The surface this binder covers is a mixed patch: greasy in the middle, charged and polar around the rim. It belongs to the target, a sulfur relay protein of the TusE/DsrC/DsvC family from Desulfobulbales, and the binder is a 90-residue minibinder. Every structure and every binding outcome described here is inferred by computation; none has been observed in an experiment.

Target sequence: MAELLCSGKKIMLDKDGFMINFEAWDDSVAEVIAKREGVEHLSKKQKEIIEYLRSYYRKHENFPILGSVCKNIKQRGKCVDLQFTNPEKAWKIAGLPKIDGVHFVSHDGGNHFIMEDYC
Starting binder sequence: GREQRRLTERFKRETREELERLIRQAEERISDPRDRERAIAKLRGMAERAIRGLEEGDEDDDPVEMVVDHANAMFMLRYELRMSVKRANQ

Modelled complex:
Amino acid sequence: MAELLCSGKKIMLDKDGFMINFEAWDDSVAEVIAKREGVEHLSKKQKEIIEYLRSYYRKHENFPILGSVCKNIKQRGKCVDLQFTNPEKAWKIAGLPKIDGVHFVSHDGGNHFIMEDYC
Amino acid sequence: GREQRRLTERFKRETREELERLIRQAEERISDPRDRERAIAKLRGMAERAIRGLEEGDEDDDPVEMVVDHANAMFMLRYELRMSVKRANQ
């Protein structure tokens, strides 16, 4: 577990970099997490994706189908892959909790990511 | 085109079949009626949203991405049942 201070707000991340206190997230928190994930600044398209992910999670408490994300925000069909490379990165930057026992794996050199169980 | 439409109908059918299988598992593995009803309602909602996403697709959708999205949708359904059983046993 790690603590970060962002504009005077305490942000709690688990050992894998996933945010624990969902409601503490804001734009400045997103930029701090983005830097930790190797994203220097969040573009407008990136922000649209992570805001959609957060809205979806607030409503359904689940991960959306990636193709549906892109259609709903009117971006290209592989928008999450294009904007973040790995969907897990988008999930972390959106401040969403870890999906216990699950990871995203690519079997085609990073073109597509499939959800799989850990062993 | 024609391939996208065939995949859509196939994936809708597979989603409904998977939902039915998972509902049976919820009935077998979750004894508390409130927990069971909550799990089944969530599974139905997830399946409904997946089917709606397929129906909103068009003929320009990439079949490979449709396959990947479907695989992930099926995984998410199975995962949700597993977590519902885990939560019910805590």

On the target, the patch draws on helix residues (Y56, H60, L66, G67, S68, K71), strand residues (V102, I114, M115, E116, D117) and loop residues (E61, N62, F63, I65, K78, I99, D100, H112, F113). The binder meets them mostly with its second and third helices. In the starting model, binder F75 and M76 lie against the greasy centre, with Y79 beside them reaching I99 and V102. Around them, binder R49 hydrogen-bonds to target Y56 and H60, while binder D61, R82 and K86 form salt bridges with target K71, D117 and D100.

Each variant below is built from the baseline, meaning the best design so far. A variant predicted to bind better becomes the new baseline; otherwise the baseline stays. Before reading each outcome, try to guess it from the chemistry.

## Variant 1: positions 69 and 73

The changes are D to E at position 69 and A to I at position 73, both on the binder's third helix. In the baseline, D69 rests against target I65 and its side chain hydrogen-bonds to the backbone of G67. A73 also sits against I65.

Judged against the baseline, the pair is predicted to confer much diminished binding to the target, so the baseline stays. The model no longer settles on a reliable placement, so there are no new contacts to read. Both new side chains are larger than the old ones, and crowding around I65 is a likely reason, though the two changes are not separated.

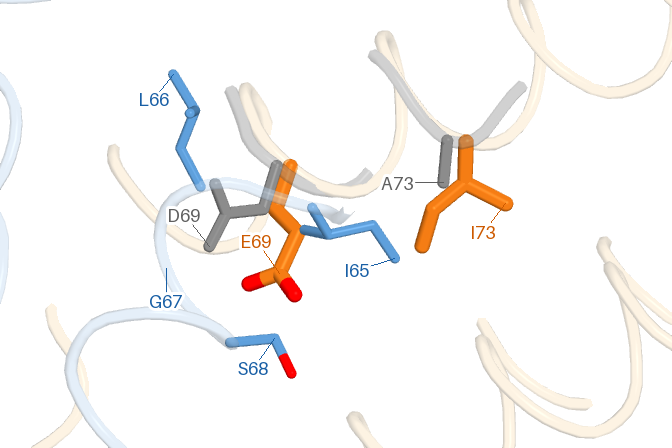
Close-up of D69E and A73I in the binder (old side chains gray, new ones orange), with target residues I65, L66, G67 and S68 in blue. Here and below, any dashes link polar atoms that lie close in one sampled model; the text follows the consensus of the predictions, so the two can differ.

## Variant 2: positions 42 and 75

Here K becomes E at position 42, on the second helix, and F becomes L at position 75, on the third. K42 hydrogen-bonds to the backbone of target E61. F75 is a central residue, lying against V102, M115, E116 and D117.

The K42E and F75L variant probably binds far less strongly, and the baseline is kept. Again the prediction gives no dependable pose. One inference is that an acid at position 42 brings negative charge close to the target's own E61. Leucine also lacks the aromatic ring of F75, and the test cannot say which change matters more.

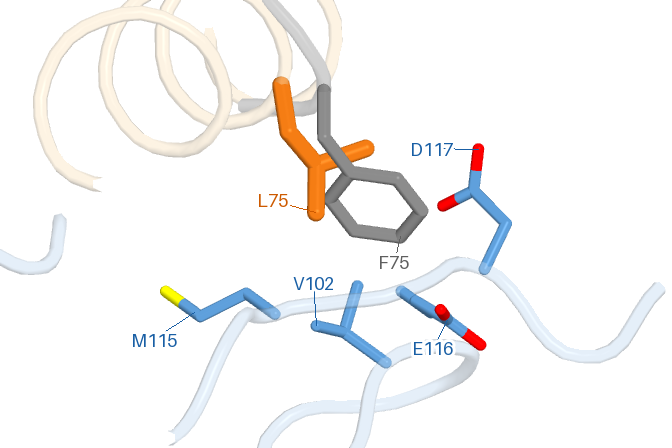
Close-up of F75L in the binder, with target residues V102, M115, E116 and D117.

## Variant 3: positions 53 and 65

The changes are G to A at position 53, on the second helix, and E to D at position 65, on the third. G53 only grazes target S68. E65 lies along target K78.

Adding G53A and E65D to the binder should make binding tighter, by a plain margin, so this variant becomes the new baseline. D65 still lies along K78, and now also forms a salt bridge with it and a hydrogen bond to H112. A53 makes slight contact with I65 and S68, while M76 gives up its contact with I65. The gain plausibly comes from the acid pairing with the positively charged lysine, but the alanine arrives at the same time and may contribute.

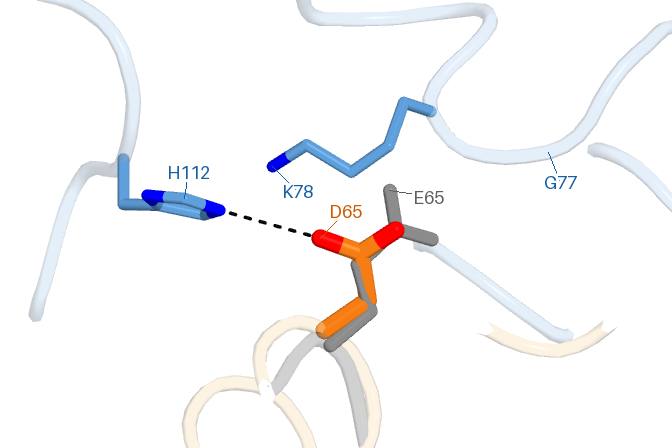
Close-up of E65D in the binder, with target residues G77, K78 and H112.

## Variant 4: positions 72 and 80

Now N becomes V at position 72 and E becomes Q at position 80, both on the third helix. N72 hydrogen-bonds to the backbone of target F113 and M115 and lies against M115. E80 makes only marginal contact with N62.

Under N72V and E80Q, binding to the target is predicted to be much worse, and the baseline does not move. V72 rests on I114 and M115 but cannot make the old side-chain hydrogen bonds. Q80 stays marginal, K42 picks up a hydrogen bond to the backbone of H60, and V68 loses I114. The lost hydrogen bonds may play a part, but these contacts do not fully explain so large a drop.

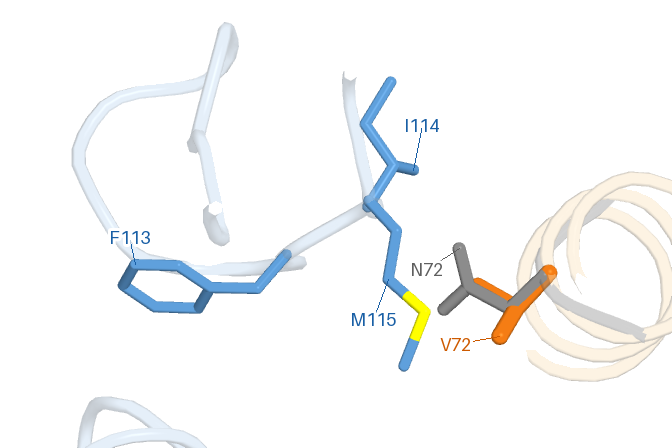
Close-up of N72V in the binder, with target residues F113, I114 and M115.

## Variant 5: positions 67 and 72

This variant pairs V to A at position 67 with N to V at position 72. V67 is on the third helix but has no steady contact with the target. N72 has the same hydrogen bonds to F113 and M115 as before.

Judged against the baseline, the pair is predicted to confer improved binding to the target, again by a plain margin, and it becomes the new baseline. V72 now rests on F63, I114 and M115. Elsewhere, M46 reaches N62, A53 settles against I65 and Y79 touches D100, while V68 loses I114 and A73 loses I65. Valine's greasy surface plausibly suits these neighbours. Yet the same change fares badly beside E80Q, so its value seems to depend on its partner, and V67A may be helping from off the interface.

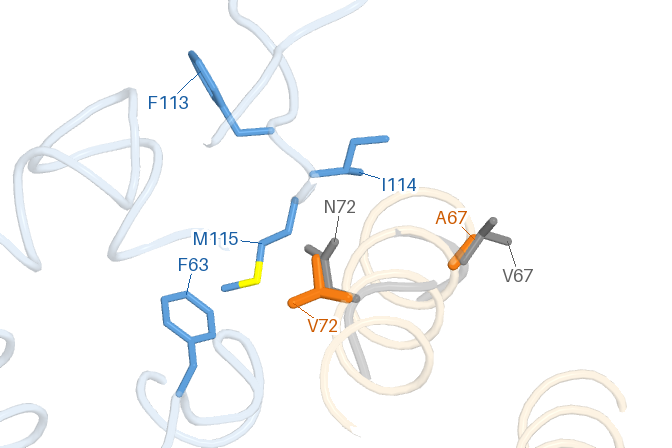
Close-up of N72V and V67A in the binder, with target residues F63, F113, I114 and M115.

## Variant 6: positions 42 and 71

The changes are K to F at position 42 and A to I at position 71. K42 now makes only light contact with target H60, E61 and N62. A71, on the third helix, has no steady contact.

The K42F and A71I variant probably binds far less strongly, so the baseline stands. No trustworthy pose emerges to show where the new side chains go. Phenylalanine has no positive charge to offer near E61, which may be the trouble; glutamate at this position lacks one too. A71I is not cleared or blamed by this test.

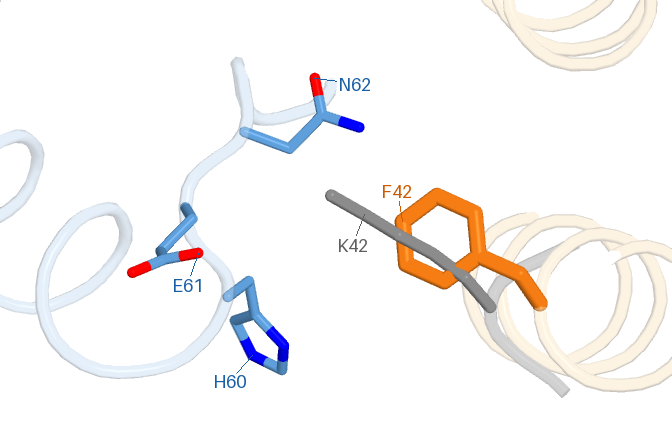
Close-up of K42F in the binder, with target residues H60, E61 and N62.

## Variant 7: positions 58 and 82

D becomes K at position 58, in the loop between the helices, and R becomes Y at position 82, on the third helix. D58 lies at the edge of contact with target K71. R82 forms a salt bridge with target D117.

Adding D58K and R82Y to the binder should make binding much weaker, and the baseline is unchanged. The predicted complex is too uncertain to yield contacts. Charge offers a simple inference: lysine at 58 would face another lysine, and tyrosine at 82 cannot replace the salt bridge to D117.

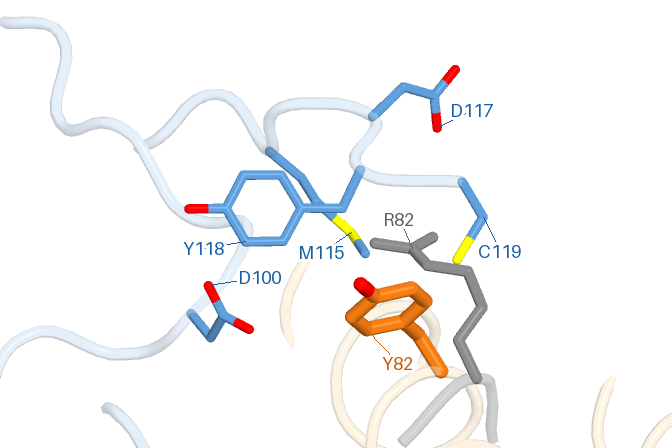
Close-up of R82Y in the binder, with target residues D100, M115, D117, Y118 and C119.

## Variant 8: positions 64 and 72

The changes are V to I at position 64 and V to Q at position 72, both on the third helix. V64 lies against target H112. V72 covers F63, I114 and M115.

Under V64I and V72Q, binding to the target is predicted to be essentially unaffected, and the baseline is retained. I64 keeps H112. Q72 hydrogen-bonds to the backbone of P64 and L66 and rests on I65 and M115. A73 regains I65, but M46 loses N62, A53 loses I65 and Y79 loses D100. It looks as though polar contacts can roughly stand in for greasy ones at position 72.

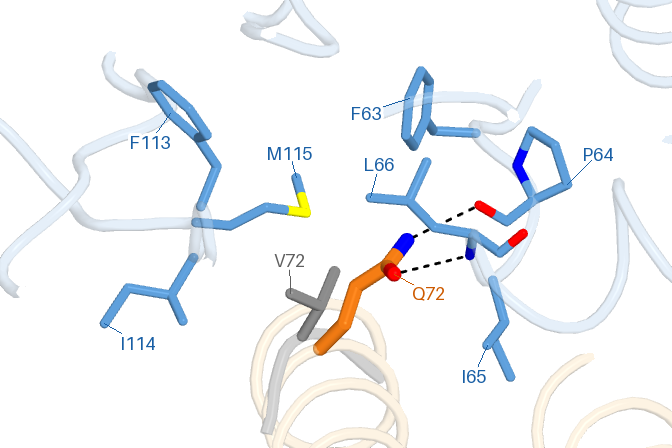
Close-up of V72Q in the binder, with target residues F63, P64, I65, L66, F113, I114 and M115.

## Variant 9: positions 71 and 72

Here A becomes P at position 71 and V becomes L at position 72. A71 has no steady target contact, and V72 covers F63, I114 and M115.

Judged against the baseline, the pair is predicted to confer much diminished binding to the target, so nothing is carried forward. The model cannot place this variant with confidence. Proline tends to disrupt a helix, and position 71 lies within the one that carries much of the interface, so it is the natural suspect. Leucine's own effect remains unknown.

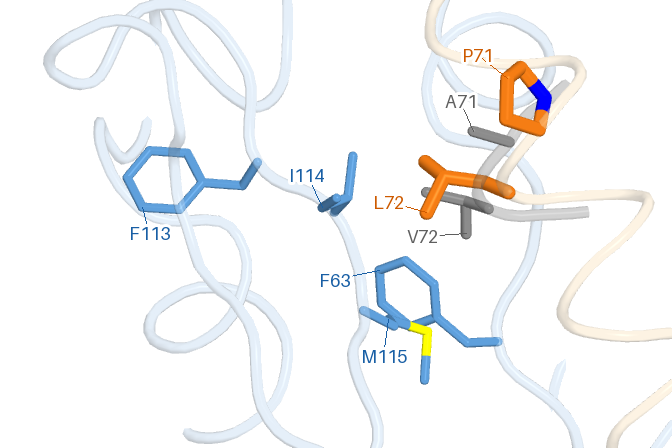
Close-up of V72L and A71P in the binder, with target residues F63, F113, I114 and M115.

## Variant 10: positions 65 and 69

This variant combines D to S at position 65 with D to F at position 69. D65 rests on target K78 and hydrogen-bonds to H112. D69 rests on I65 and hydrogen-bonds to the backbone of G67.

The D65S and D69F variant probably binds far less strongly, and the baseline holds. No settled pose is available for comparison. Both changes remove an acid: serine brings no charge to K78, and phenylalanine's side chain cannot hydrogen-bond to G67. Either loss could matter.

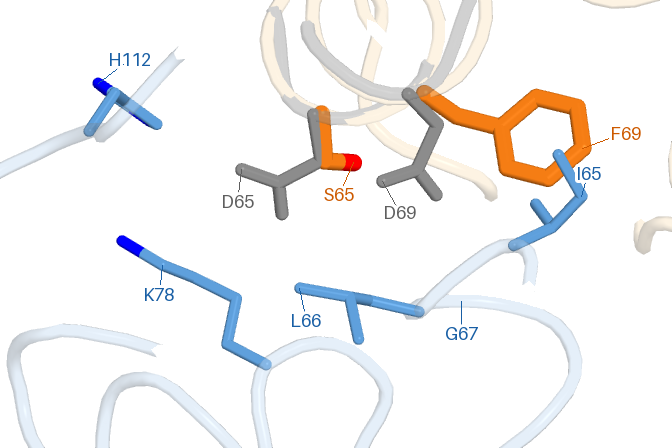
Close-up of D69F and D65S, the variant laid onto the earlier design's pose, with target residues I65, L66, G67, K78 and H112.

## Variant 11: positions 50 and 68

A becomes Y at position 50, on the second helix, and V becomes K at position 68, on the third. A50 brushes target I65. V68 lies against H112.

Adding A50Y and V68K to the binder should make binding much weaker, so the baseline remains. The interface can no longer be modelled reliably. The likely problem is fit: a small residue and a greasy one give way to a bulky ring and a long charged chain.

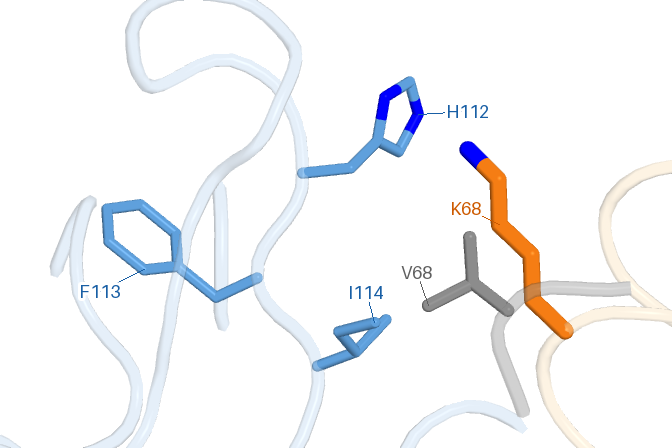
Close-up of V68K in the binder, with target residues H112, F113 and I114.

## Variant 12: positions 48 and 53

The changes are E to K at position 48 and A to D at position 53, both on the second helix. E48 has no steady contact with the target. A53 rests against target I65.

Under E48K and A53D, binding to the target is predicted to be much worse, and the baseline stays in place. The pose is too unsure to show new contacts. A charged aspartate is a poor match for greasy I65, which may account for the result, although E48K is not tested alone.

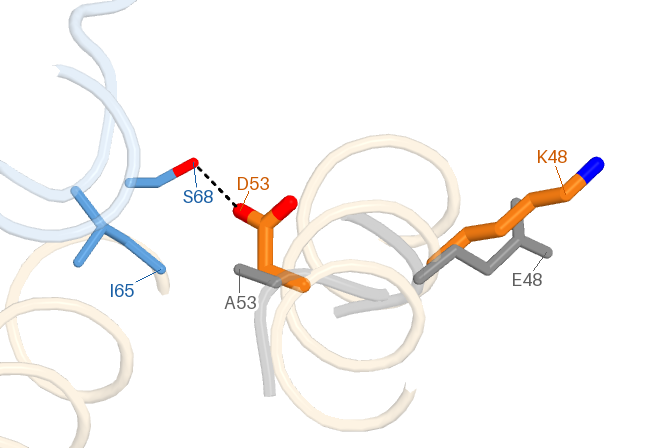
Close-up of A53D and E48K in the binder, with target residues I65 and S68.

## Variant 13: positions 46 and 53

M becomes T at position 46 and A becomes L at position 53, again on the second helix. M46 lies against target N62, and A53 against I65.

Judged against the baseline, the pair is predicted to confer much diminished binding to the target; the baseline is kept. T46 loses steady contact, whereas L53 reaches I65, S68 and K71. A73 gains I65, and M76 gains P64 and I65. In exchange, R49 loses its packing against Y56, V64 loses H112 and D65 loses K78. Leucine's extra bulk may disturb these neighbours, so more contact at one position need not mean a better interface.

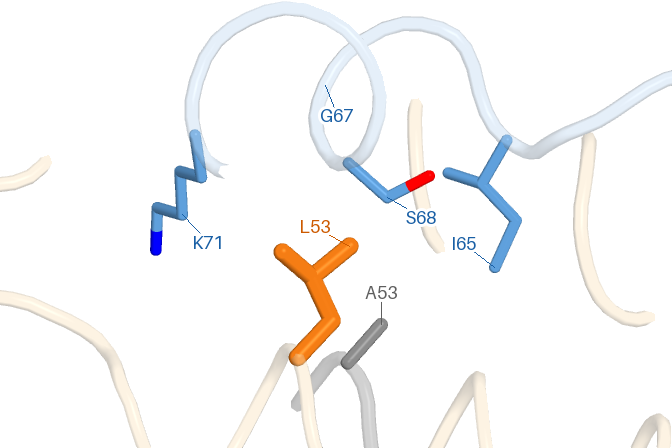
Close-up of A53L in the binder, with target residues I65, G67, S68 and K71.

## Variant 14: positions 46 and 49

Both changes install glutamine: M to Q at position 46 and R to Q at position 49. M46 lies against target N62. R49 hydrogen-bonds to Y56 and H60 and rests on both.

The M46Q and R49Q variant probably binds far less strongly, leaving the baseline as it is. Q46 keeps N62 and adds a hydrogen bond to it. Q49 keeps only its packing against H60. Losing arginine's hydrogen bonds to Y56 and H60 is the likelier cost, since position 46 holds its ground in the model.

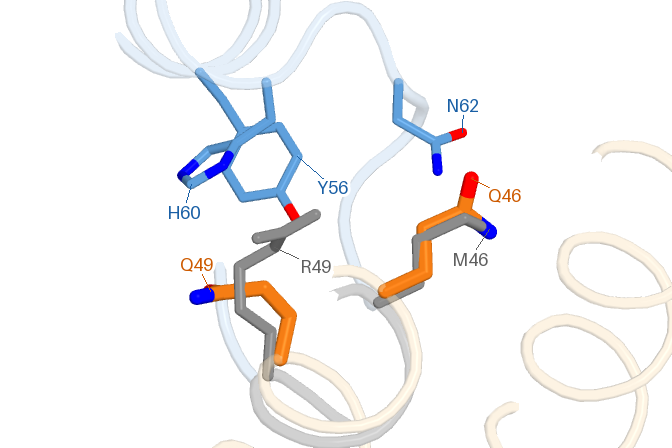
Close-up of R49Q and M46Q in the binder, with target residues Y56, H60 and N62.

## Variant 15: positions 20 and 71

The changes are E to R at position 20, on the first helix, and A to I at position 71, on the third. Neither E20 nor A71 has steady contact with the target.

Adding E20R and A71I to the binder should make binding tighter, by a plain margin, and the variant becomes the new baseline. I71 now rests on I114, while R20 stays clear of the target and V64 loses H112. A greasy side chain meeting a greasy neighbour is a sensible explanation, but E20R could also contribute. A71I appears earlier beside K42F with a poor outcome, so that failure need not lie with the isoleucine.

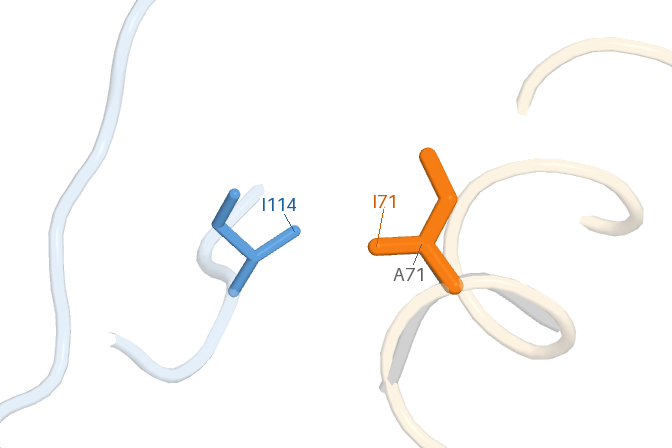
Close-up of A71I in the binder, with target residue I114.

## Variant 16: positions 49 and 73

R becomes E at position 49 and A becomes G at position 73. R49 hydrogen-bonds to target Y56 and H60 and rests on both. A73 makes slight contact with I65.

Under R49E and A73G, binding to the target is predicted to be much worse, so the baseline is unchanged. E49 hydrogen-bonds to Y56 and touches Y56 and S68, but loses H60. G73 still only skims I65. E80 gains a hydrogen bond to N62 and K86 a salt bridge with D100, while M46 loses N62 and both A53 and D69 lose I65. As with glutamine, the contacts of arginine to H60 are not fully replaced, which may be part of the cost.

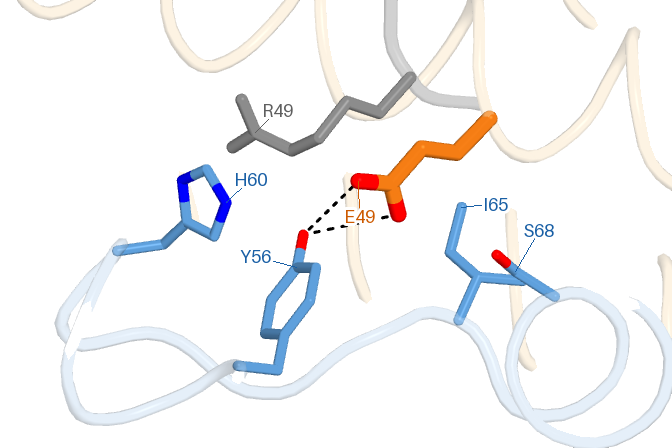
Close-up of R49E in the binder, with target residues Y56, H60, I65 and S68.

## The best design and what the target wants

The best design is the baseline after variant 15. It carries R20, A53, D65, A67, I71 and V72, and is predicted to bind far better than the starting design.

Best binder sequence: GREQRRLTERFKRETREELRRLIRQAEERISDPRDRERAIAKLRGMAERAIRALEEGDEDDDPVDMAVDHIVAMFMLRYELRMSVKRANQ

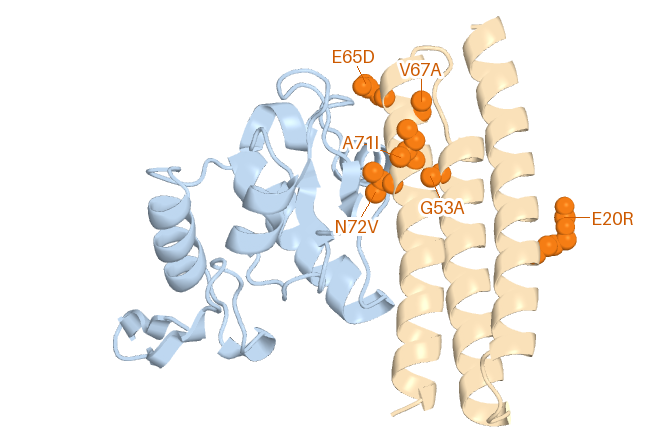
The whole complex, with the target in pale blue, the binder in pale orange and the side chains that differ from the start shown as orange spheres.

The predictions favor a greasy core on the third helix. F75 covers V102 and M115, M76 covers F63 and M115, and I71 meets I114. Position 72 accepts valine or glutamine in the right company, while proline at 71 is best avoided. V68 beside H112 is also worth keeping, since the one variant with lysine there fares badly.

Around that core, the predictions favor matched charge and hydrogen bonding. An acid at 65 suits K78, with aspartate in the best design. D69 suits the backbone of G67, and neither glutamate nor phenylalanine does well in its place. R49 suits Y56 and H60 better than glutamine or glutamate, and R82 pairs with D117. K42 seems worth keeping near E61. D61 pairs with K71 and Y79 reaches I99, V102 and the backbone of D100, though neither position is varied here.

Close to I65, the predictions favor a small residue: alanine at 53 appears in the best design, while aspartate and leucine come with large losses. Alanine at 73 likewise looks safer than isoleucine or glycine. Because every variant changes two positions at once, these are leanings to test one change at a time, not settled rules.